Interviewer: The target is the serine-protein kinase RsbW from Verrucomicrobiota: MKKQTVEFSSHTANLALMRNCVRKFLNSYPFSERERLLMVLGVDEACTNVIRYAYRLRDDQFISLHLEGLRKCVRLRVRDYGEQVLPNQMKGRSHDMIKPGGLGLFLIRNAFDEVDYVHKRRGTELVLTKNLGS

The starting nanobody, numbered sequentially, is: QVQLQESGGGLVQAGGSLRLSCAASGTSLDIVLMGWYRQAPGKERELVAGITSDGIKFYADSVKSRFTISRDNAKNTVYLQMNSLKPEDTAVYYCAAYVLTEQPGRYWGQGTQVTVSS

Predicted complex (target, then binder):
Amino acid sequence: MKKQTVEFSSHTANLALMRNCVRKFLNSYPFSERERLLMVLGVDEACTNVIRYAYRLRDDQFISLHLEGLRKCVRLRVRDYGEQVLPNQMKGRSHDMIKPGGLGLFLIRNAFDEVDYVHKRRGTELVLTKNLGS
Amino acid sequence: QVQLQESGGGLVQAGGSLRLSCAASGTSLDIVLMGWYRQAPGKERELVAGITSDGIKFYADSVKSRFTISRDNAKNTVYLQMNSLKPEDTAVYYCAAYVLTEQPGRYWGQGTQVTVSS
Repeated sequence: MKKQTVEFSSHTANLALMRNCVRKFLNSYPFSERERLLMVLGVDEACTNVIRYAYRLRDDQFISLHLEGLRKCVRLRVRDYGEQVLPNQMKGRSHDMIKPGGLGLFLIRNAFDEVDYVHKRRGTELVLTKNLGS
Repeated sequence: QVQLQESGGGLVQAGGSLRLSCAASGTSLDIVLMGWYRQAPGKERELVAGITSDGIKFYADSVKSRFTISRDNAKNTVYLQMNSLKPEDTAVYYCAAYVLTEQPGRYWGQGTQVTVSS
């Protein structure tokens, strides 16, 4: 039903605006309060990781947040245009290029049912899926 | 108001051991995961180890096999056993926790100094 795109600069002051936007979006869905809080916190960590690793703490870059309600899930995408980080399981040189995601990576995987990093020509799109109910 | 209290830091010779503790306190704590970061002078704060509420552990490559994280959920306490310490492990060690109370977020301890002399 709902589809929303928000773009903000990579300044940490904007994380509060992002959290409010995600919270308002999720309030339209029948998640528990714990599930909502965990998802908001997970997206907060995802954006923090973009600022720290993809943008190397530069605050003049952009993060795009796409929020979508589907029939059986919600899907949230965090899009950056910065330095790409390869997944740990890629063979050859993958672990030389993997940055630790900190505790935030484990939080993100705790908050969502599916977590996918999609390489783009520039930057990365993190796709986060949370199933509705059971 | 969530508070994290670290203890166990100090001065130790290379090859020695220390055990850090971090106790979380507050009303109605729902701690999703806890862990340790460290910050050496002139460097960025980096993850050392983490543990989820159901016991899944994660370690930075630089400390893997030397450090062990554990958690006592009844006491809301996380421990970091640090063995075979090296001068490169010298840093302020910070406890972090992700908590889902009325103010959900990431919380930090005050830090505890670990100094490894050669």

Every effect on binding here comes from computation, as does every structure; nothing is measured.

The first mutant is Q103L, at a binder CDR3 glutamine with no steady target contact. Is predicted binding up, down or flat?

Designer: Down. The leucine finds no steady partner either, so the contacts don't explain the loss.

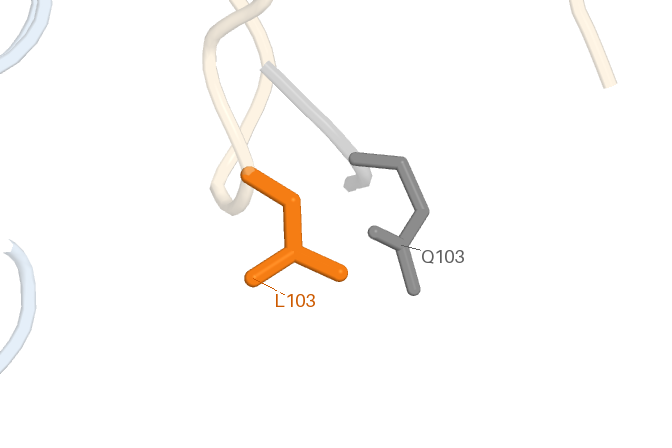
Q103L is shown with no target residue near enough to draw; in close-ups, old side chains are gray, new ones orange and target residues blue. Each close-up shows one of several predicted models, with close polar atoms joined by dashes; only those that persist from model to model count as bonds in the text.

Interviewer: The binder's L100, in CDR3, rests against target R34, L37 and L38. After L100S, is it predicted to bind more or less avidly?

Designer: Far less avidly, and the model cannot place the binder with confidence. Serine is probably too short and polar to cover that largely greasy patch.

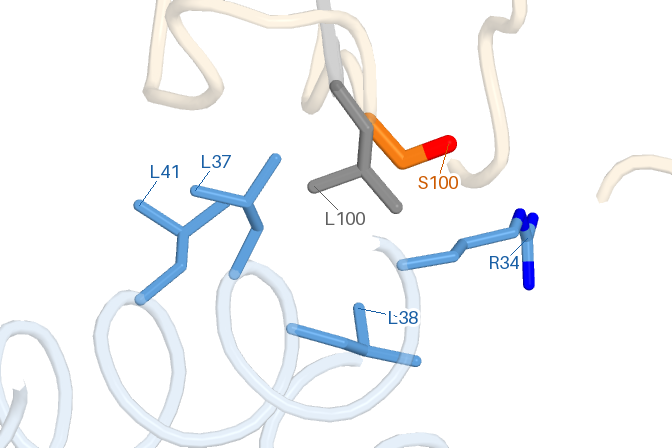
L100S is overlaid on the earlier pose beside target R34, L37, L38 and L41.

Interviewer: G35, in the binder's CDR1, grazes target L103. With G35S, would the modelled complex be more or less stable?

Designer: Much less stable, with no reliable pose. Glycine may leave room for the target's leucine that even a small side chain takes away.

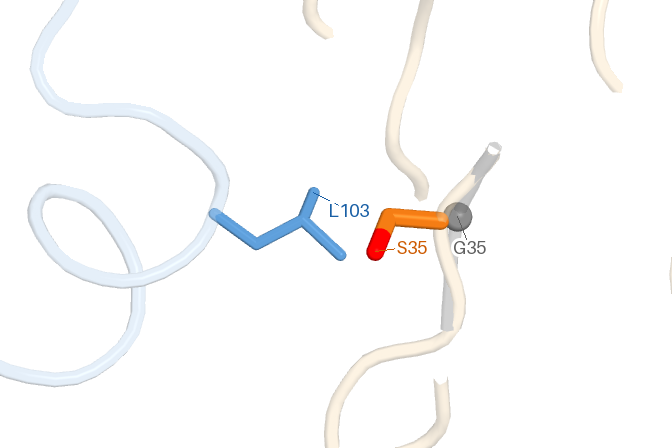
G35S is overlaid on the earlier pose beside target L103.

Interviewer: The binder's L33, also in CDR1, meets target L103, F106 and L107. Which way does L33Q move predicted binding?

Designer: Sharply down, again without a trustworthy pose. Those partners are all hydrophobic, and burying an amide among them is likely costly.

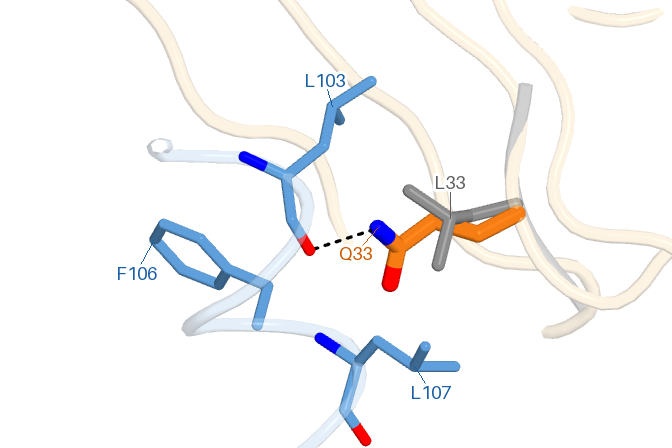
L33Q is shown with target L103, F106 and L107.

Interviewer: In CDR2, the binder's F58 leans on target F106. Is F58L expected to bind more or less avidly?

Designer: More avidly, it seems. Leucine keeps F106 and adds target H95. Perhaps a smaller hydrophobic group fits there better than a rigid ring. This mutant becomes the incumbent.

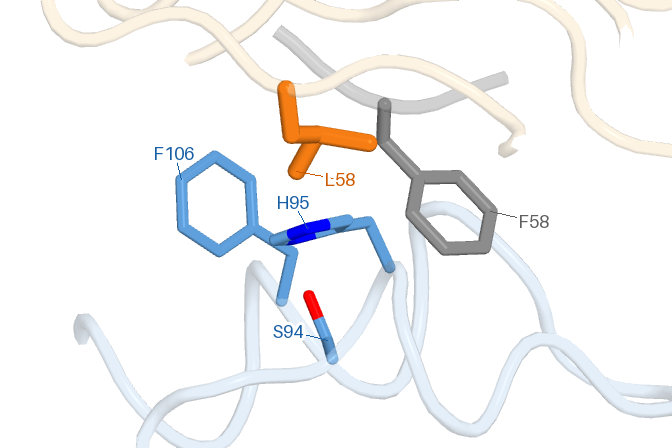
F58L is shown with target S94, H95 and F106.

Interviewer: D30T/L33I changes the binder's CDR1 aspartate, salt-bridged to target R34, and the leucine against target L103, F106 and L107. Is the predicted complex more or less stable?

Designer: Less stable. Isoleucine keeps all three partners, but threonine has no steady contact, and binder L100 loses R34. Binder S53 gains a hydrogen bond to R34, and binder P104 meets target R19. I suspect the lost salt bridge, though neither mutation is isolated.

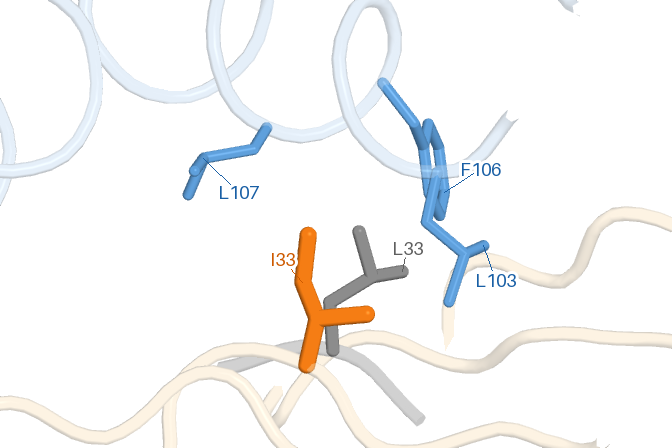
L33I, from D30T/L33I, is shown with target L103, F106 and L107.

Interviewer: The binder's I56, in CDR2, lies against target F106. For I56K, is the prediction up, down or flat?

Designer: Up. Lysine only brushes F106, while the binder's framework Y37 picks up target G101. No new salt bridge appears, so the reason is unclear. The incumbent now carries I56K/F58L.

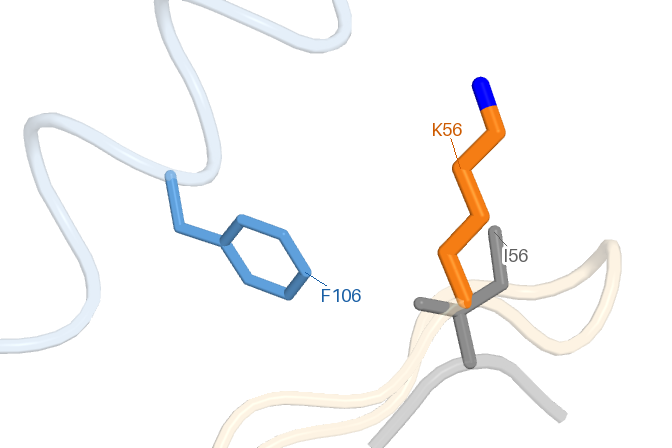
I56K is shown with target F106.

Interviewer: D30Y/P104Y replaces the binder's salt-bridging aspartate and a CDR3 proline touching target L41. More or less avid, by prediction?

Designer: Less avid. Y30 settles against target L37, and Y104 hardly reaches target D44. Binder Y98 loses L41, and binder L100 loses R34. The rings apparently fail to replace what is lost, but I can't divide the blame.

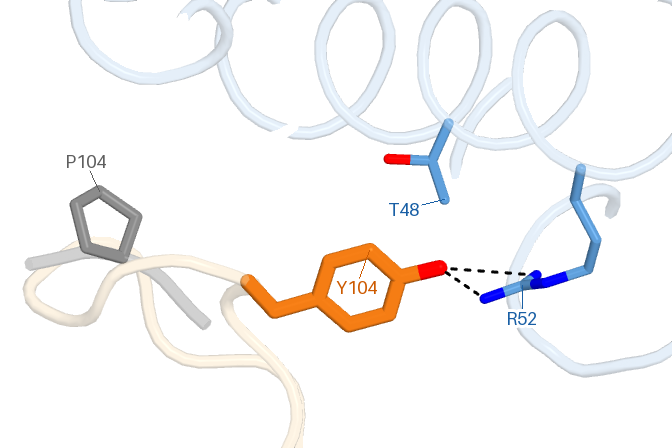
P104Y, from D30Y/P104Y, is shown with target T48 and R52, the old binder overlaid on the new pose.

Interviewer: The binder's L100 now spans target R34, L37, L38 and L41. Would L100P make the modelled complex more or less stable?

Designer: Less stable. Proline retains only L37; elsewhere, binder P104 gains target R19 and binder Y37 loses target G101. Like serine, proline probably lacks leucine's reach.

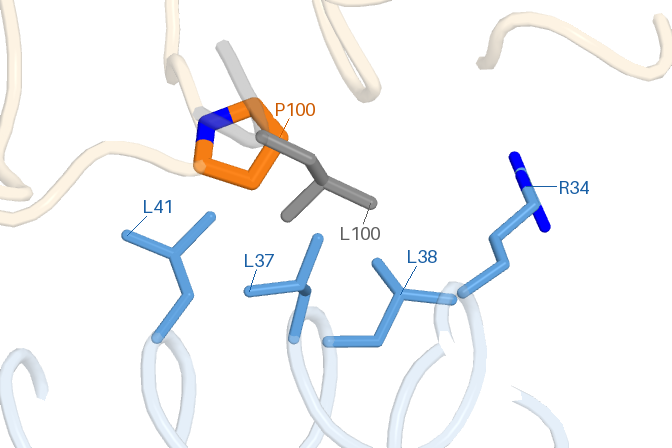
L100P is shown with target R34, L37, L38 and L41.

Interviewer: G35V/L58Q alters the binder's glycine beside target L103 and its leucine against target I98 and F106. Where does predicted binding go?

Designer: Far down. Both new side chains press on L103. Binder Y37 loses its hydrogen bond to that residue's backbone and its G101 contact, and binder L33 loses target L107. Binder K56 gains F106, and binder E102 gains a backbone hydrogen bond with target R23. Crowding at 35 would fit the G35S result, although the polar glutamine may also hurt.

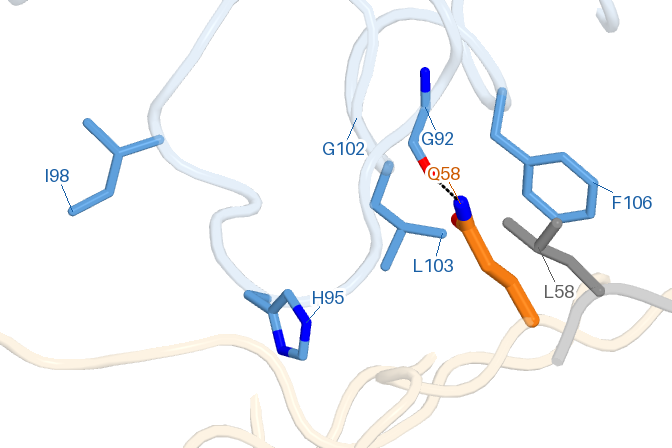
L58Q, from G35V/L58Q, is shown with target H95, I98, L103 and F106 among its neighbors.

Interviewer: Q103L returns on this incumbent, where the binder's glutamine still lacks a steady partner. Is binding expected to be more or less avid?

Designer: Apparently neither; it looks unchanged. Leucine again makes no lasting contact, and binder Y37 loses target G101, suggesting that contact is dispensable. The incumbent stays.

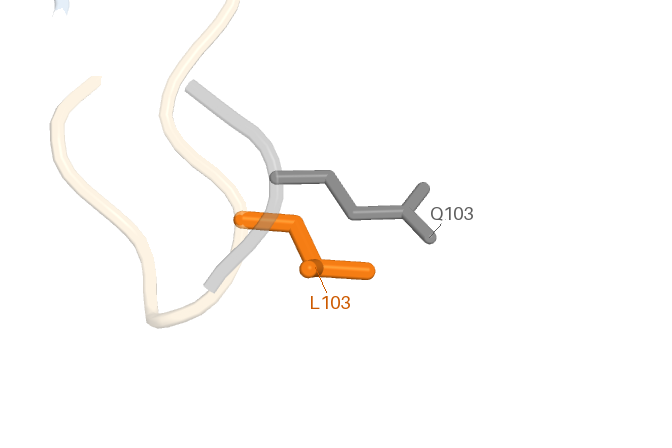
Q103L is shown with no target residue within drawing range.

Interviewer: V32P/L33V changes two binder CDR1 residues, the valine on target L38 and the leucine on target L103, F106 and L107. More or less stable in the model?

Designer: More stable. Proline keeps L38 and adds L107, while valine holds all three partners. Binder Y98 gains target G104, and binder Y37 loses target G101. Proline may stiffen the loop in a snug fit, but the credit belongs to the pair. Both join the incumbent.

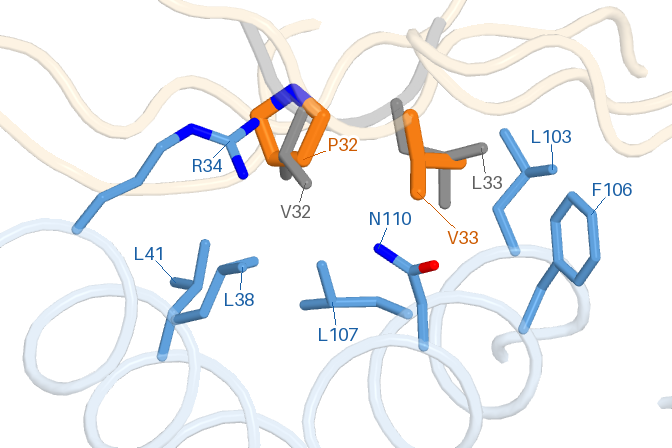
V32P/L33V is shown with target residues including L38, L103, F106 and L107.

Interviewer: The binder's R106, in CDR3, sits near the like-charged target R52. Does R106Y send predicted binding up, down or flat?

Designer: Down. Tyrosine just skims target L103, and binder E44 gains a salt bridge to target K99. Removing the repulsion isn't enough. Arginine paired with target E45 in the starting design, so its charge may still help nearby.

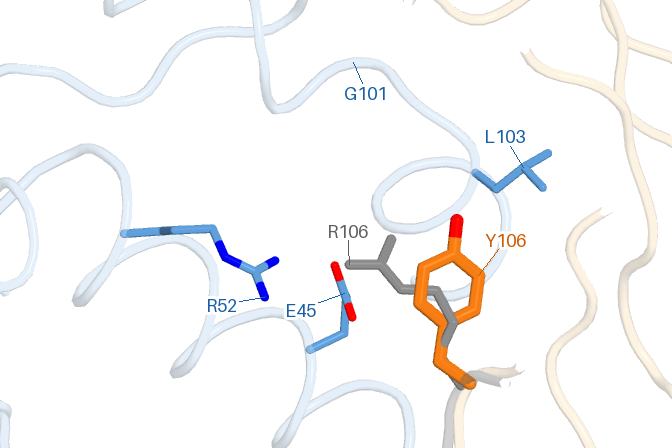
R106Y is shown with target E45, R52, G101 and L103.

Interviewer: The binder's P32 touches target L38 and L107. After P32Y, is predicted binding more or less avid?

Designer: Less avid, although tyrosine keeps both and adds target N110. Its bulk, or the loss of proline's rigidity, may outweigh the extra contact.

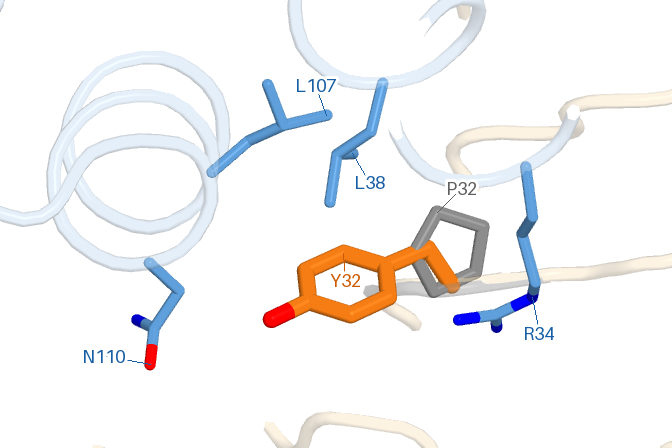
P32Y is shown with target R34, L38, L107 and N110.

Interviewer: The binder's D30 both rests on target R34 and pairs with its charge. With D30R, would the computed complex be more or less stable?

Designer: Less stable. Arginine pairs with target E33 instead, while binder L100 loses R34 and L38, and binder Y98 loses L41. Every mutant replacing D30 loses the L100 contact with R34, so the aspartate may help hold that arginine in place.

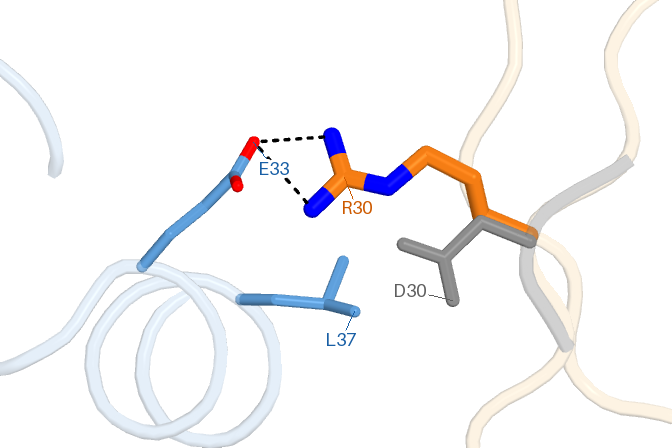
D30R is shown with target E33 and L37, the old binder overlaid on the new pose.

Interviewer: L58F/A96G changes the binder's leucine on target F106 and a CDR3 alanine in light contact with target L103. Up, down or flat in the prediction?

Designer: Far down. Phenylalanine touches F106 and L103, glycine still grazes L103, and binder R106 regains its salt bridge to target E45. The mutant undoes the favorable F58L, and glycine may loosen the base of CDR3, but their shares are unknown.

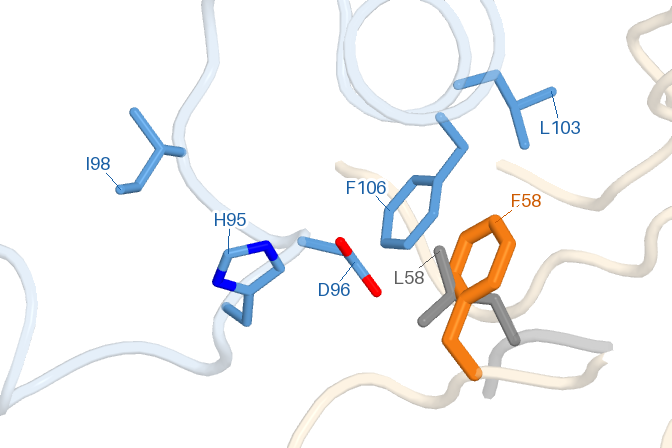
L58F, from L58F/A96G, is shown with target H95, D96, I98, L103 and F106.

Interviewer: The binder's V33 contacts target L103, F106 and L107. Is V33I expected to bind more or less avidly?

Designer: Apparently neither. Isoleucine keeps the same partners, so this spot seems to tolerate an extra carbon. Valine stays.

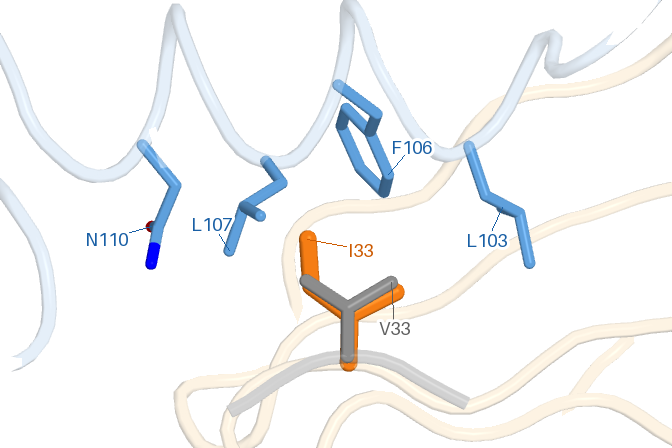
V33I is shown with target L103, F106, L107 and N110.

Interviewer: Which design comes out best?

Designer: The incumbent, V32P/L33V/I56K/F58L, with a confidently modelled interface and far better predicted binding than the start: QVQLQESGGGLVQAGGSLRLSCAASGTSLDIPVMGWYRQAPGKERELVAGITSDGKKLYADSVKSRFTISRDNAKNTVYLQMNSLKPEDTAVYYCAAYVLTEQPGRYWGQGTQVTVSS

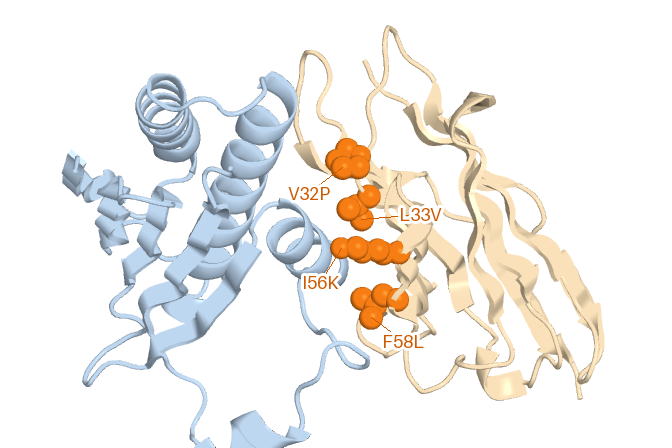
The final complex shows the target in pale blue, the binder in pale orange and the changed side chains as orange spheres.

Interviewer: What does this target want from a binder?

Designer: The predictions favor close hydrophobic coverage of its helices. On the binder, that means compact proline at 32, valine or isoleucine at 33 against target L103, F106 and L107, leucine at 58 against F106, and leucine at 100 across target R34, L37, L38 and L41. Lysine is preferred to isoleucine at 56, for unclear reasons.

Polar anchors accompany that packing. Binder D30 pairs with target R34, binder Y37 hydrogen-bonds to the backbone of target L103, and binder Y98 hydrogen-bonds to target E45 and the G104 backbone, though neither tyrosine is tested by mutation.

The predictions favor keeping the binder's G35 and R106, and avoiding polar residues at 33, short ones at 100, a bulky ring at 32 and charge reversal at 30.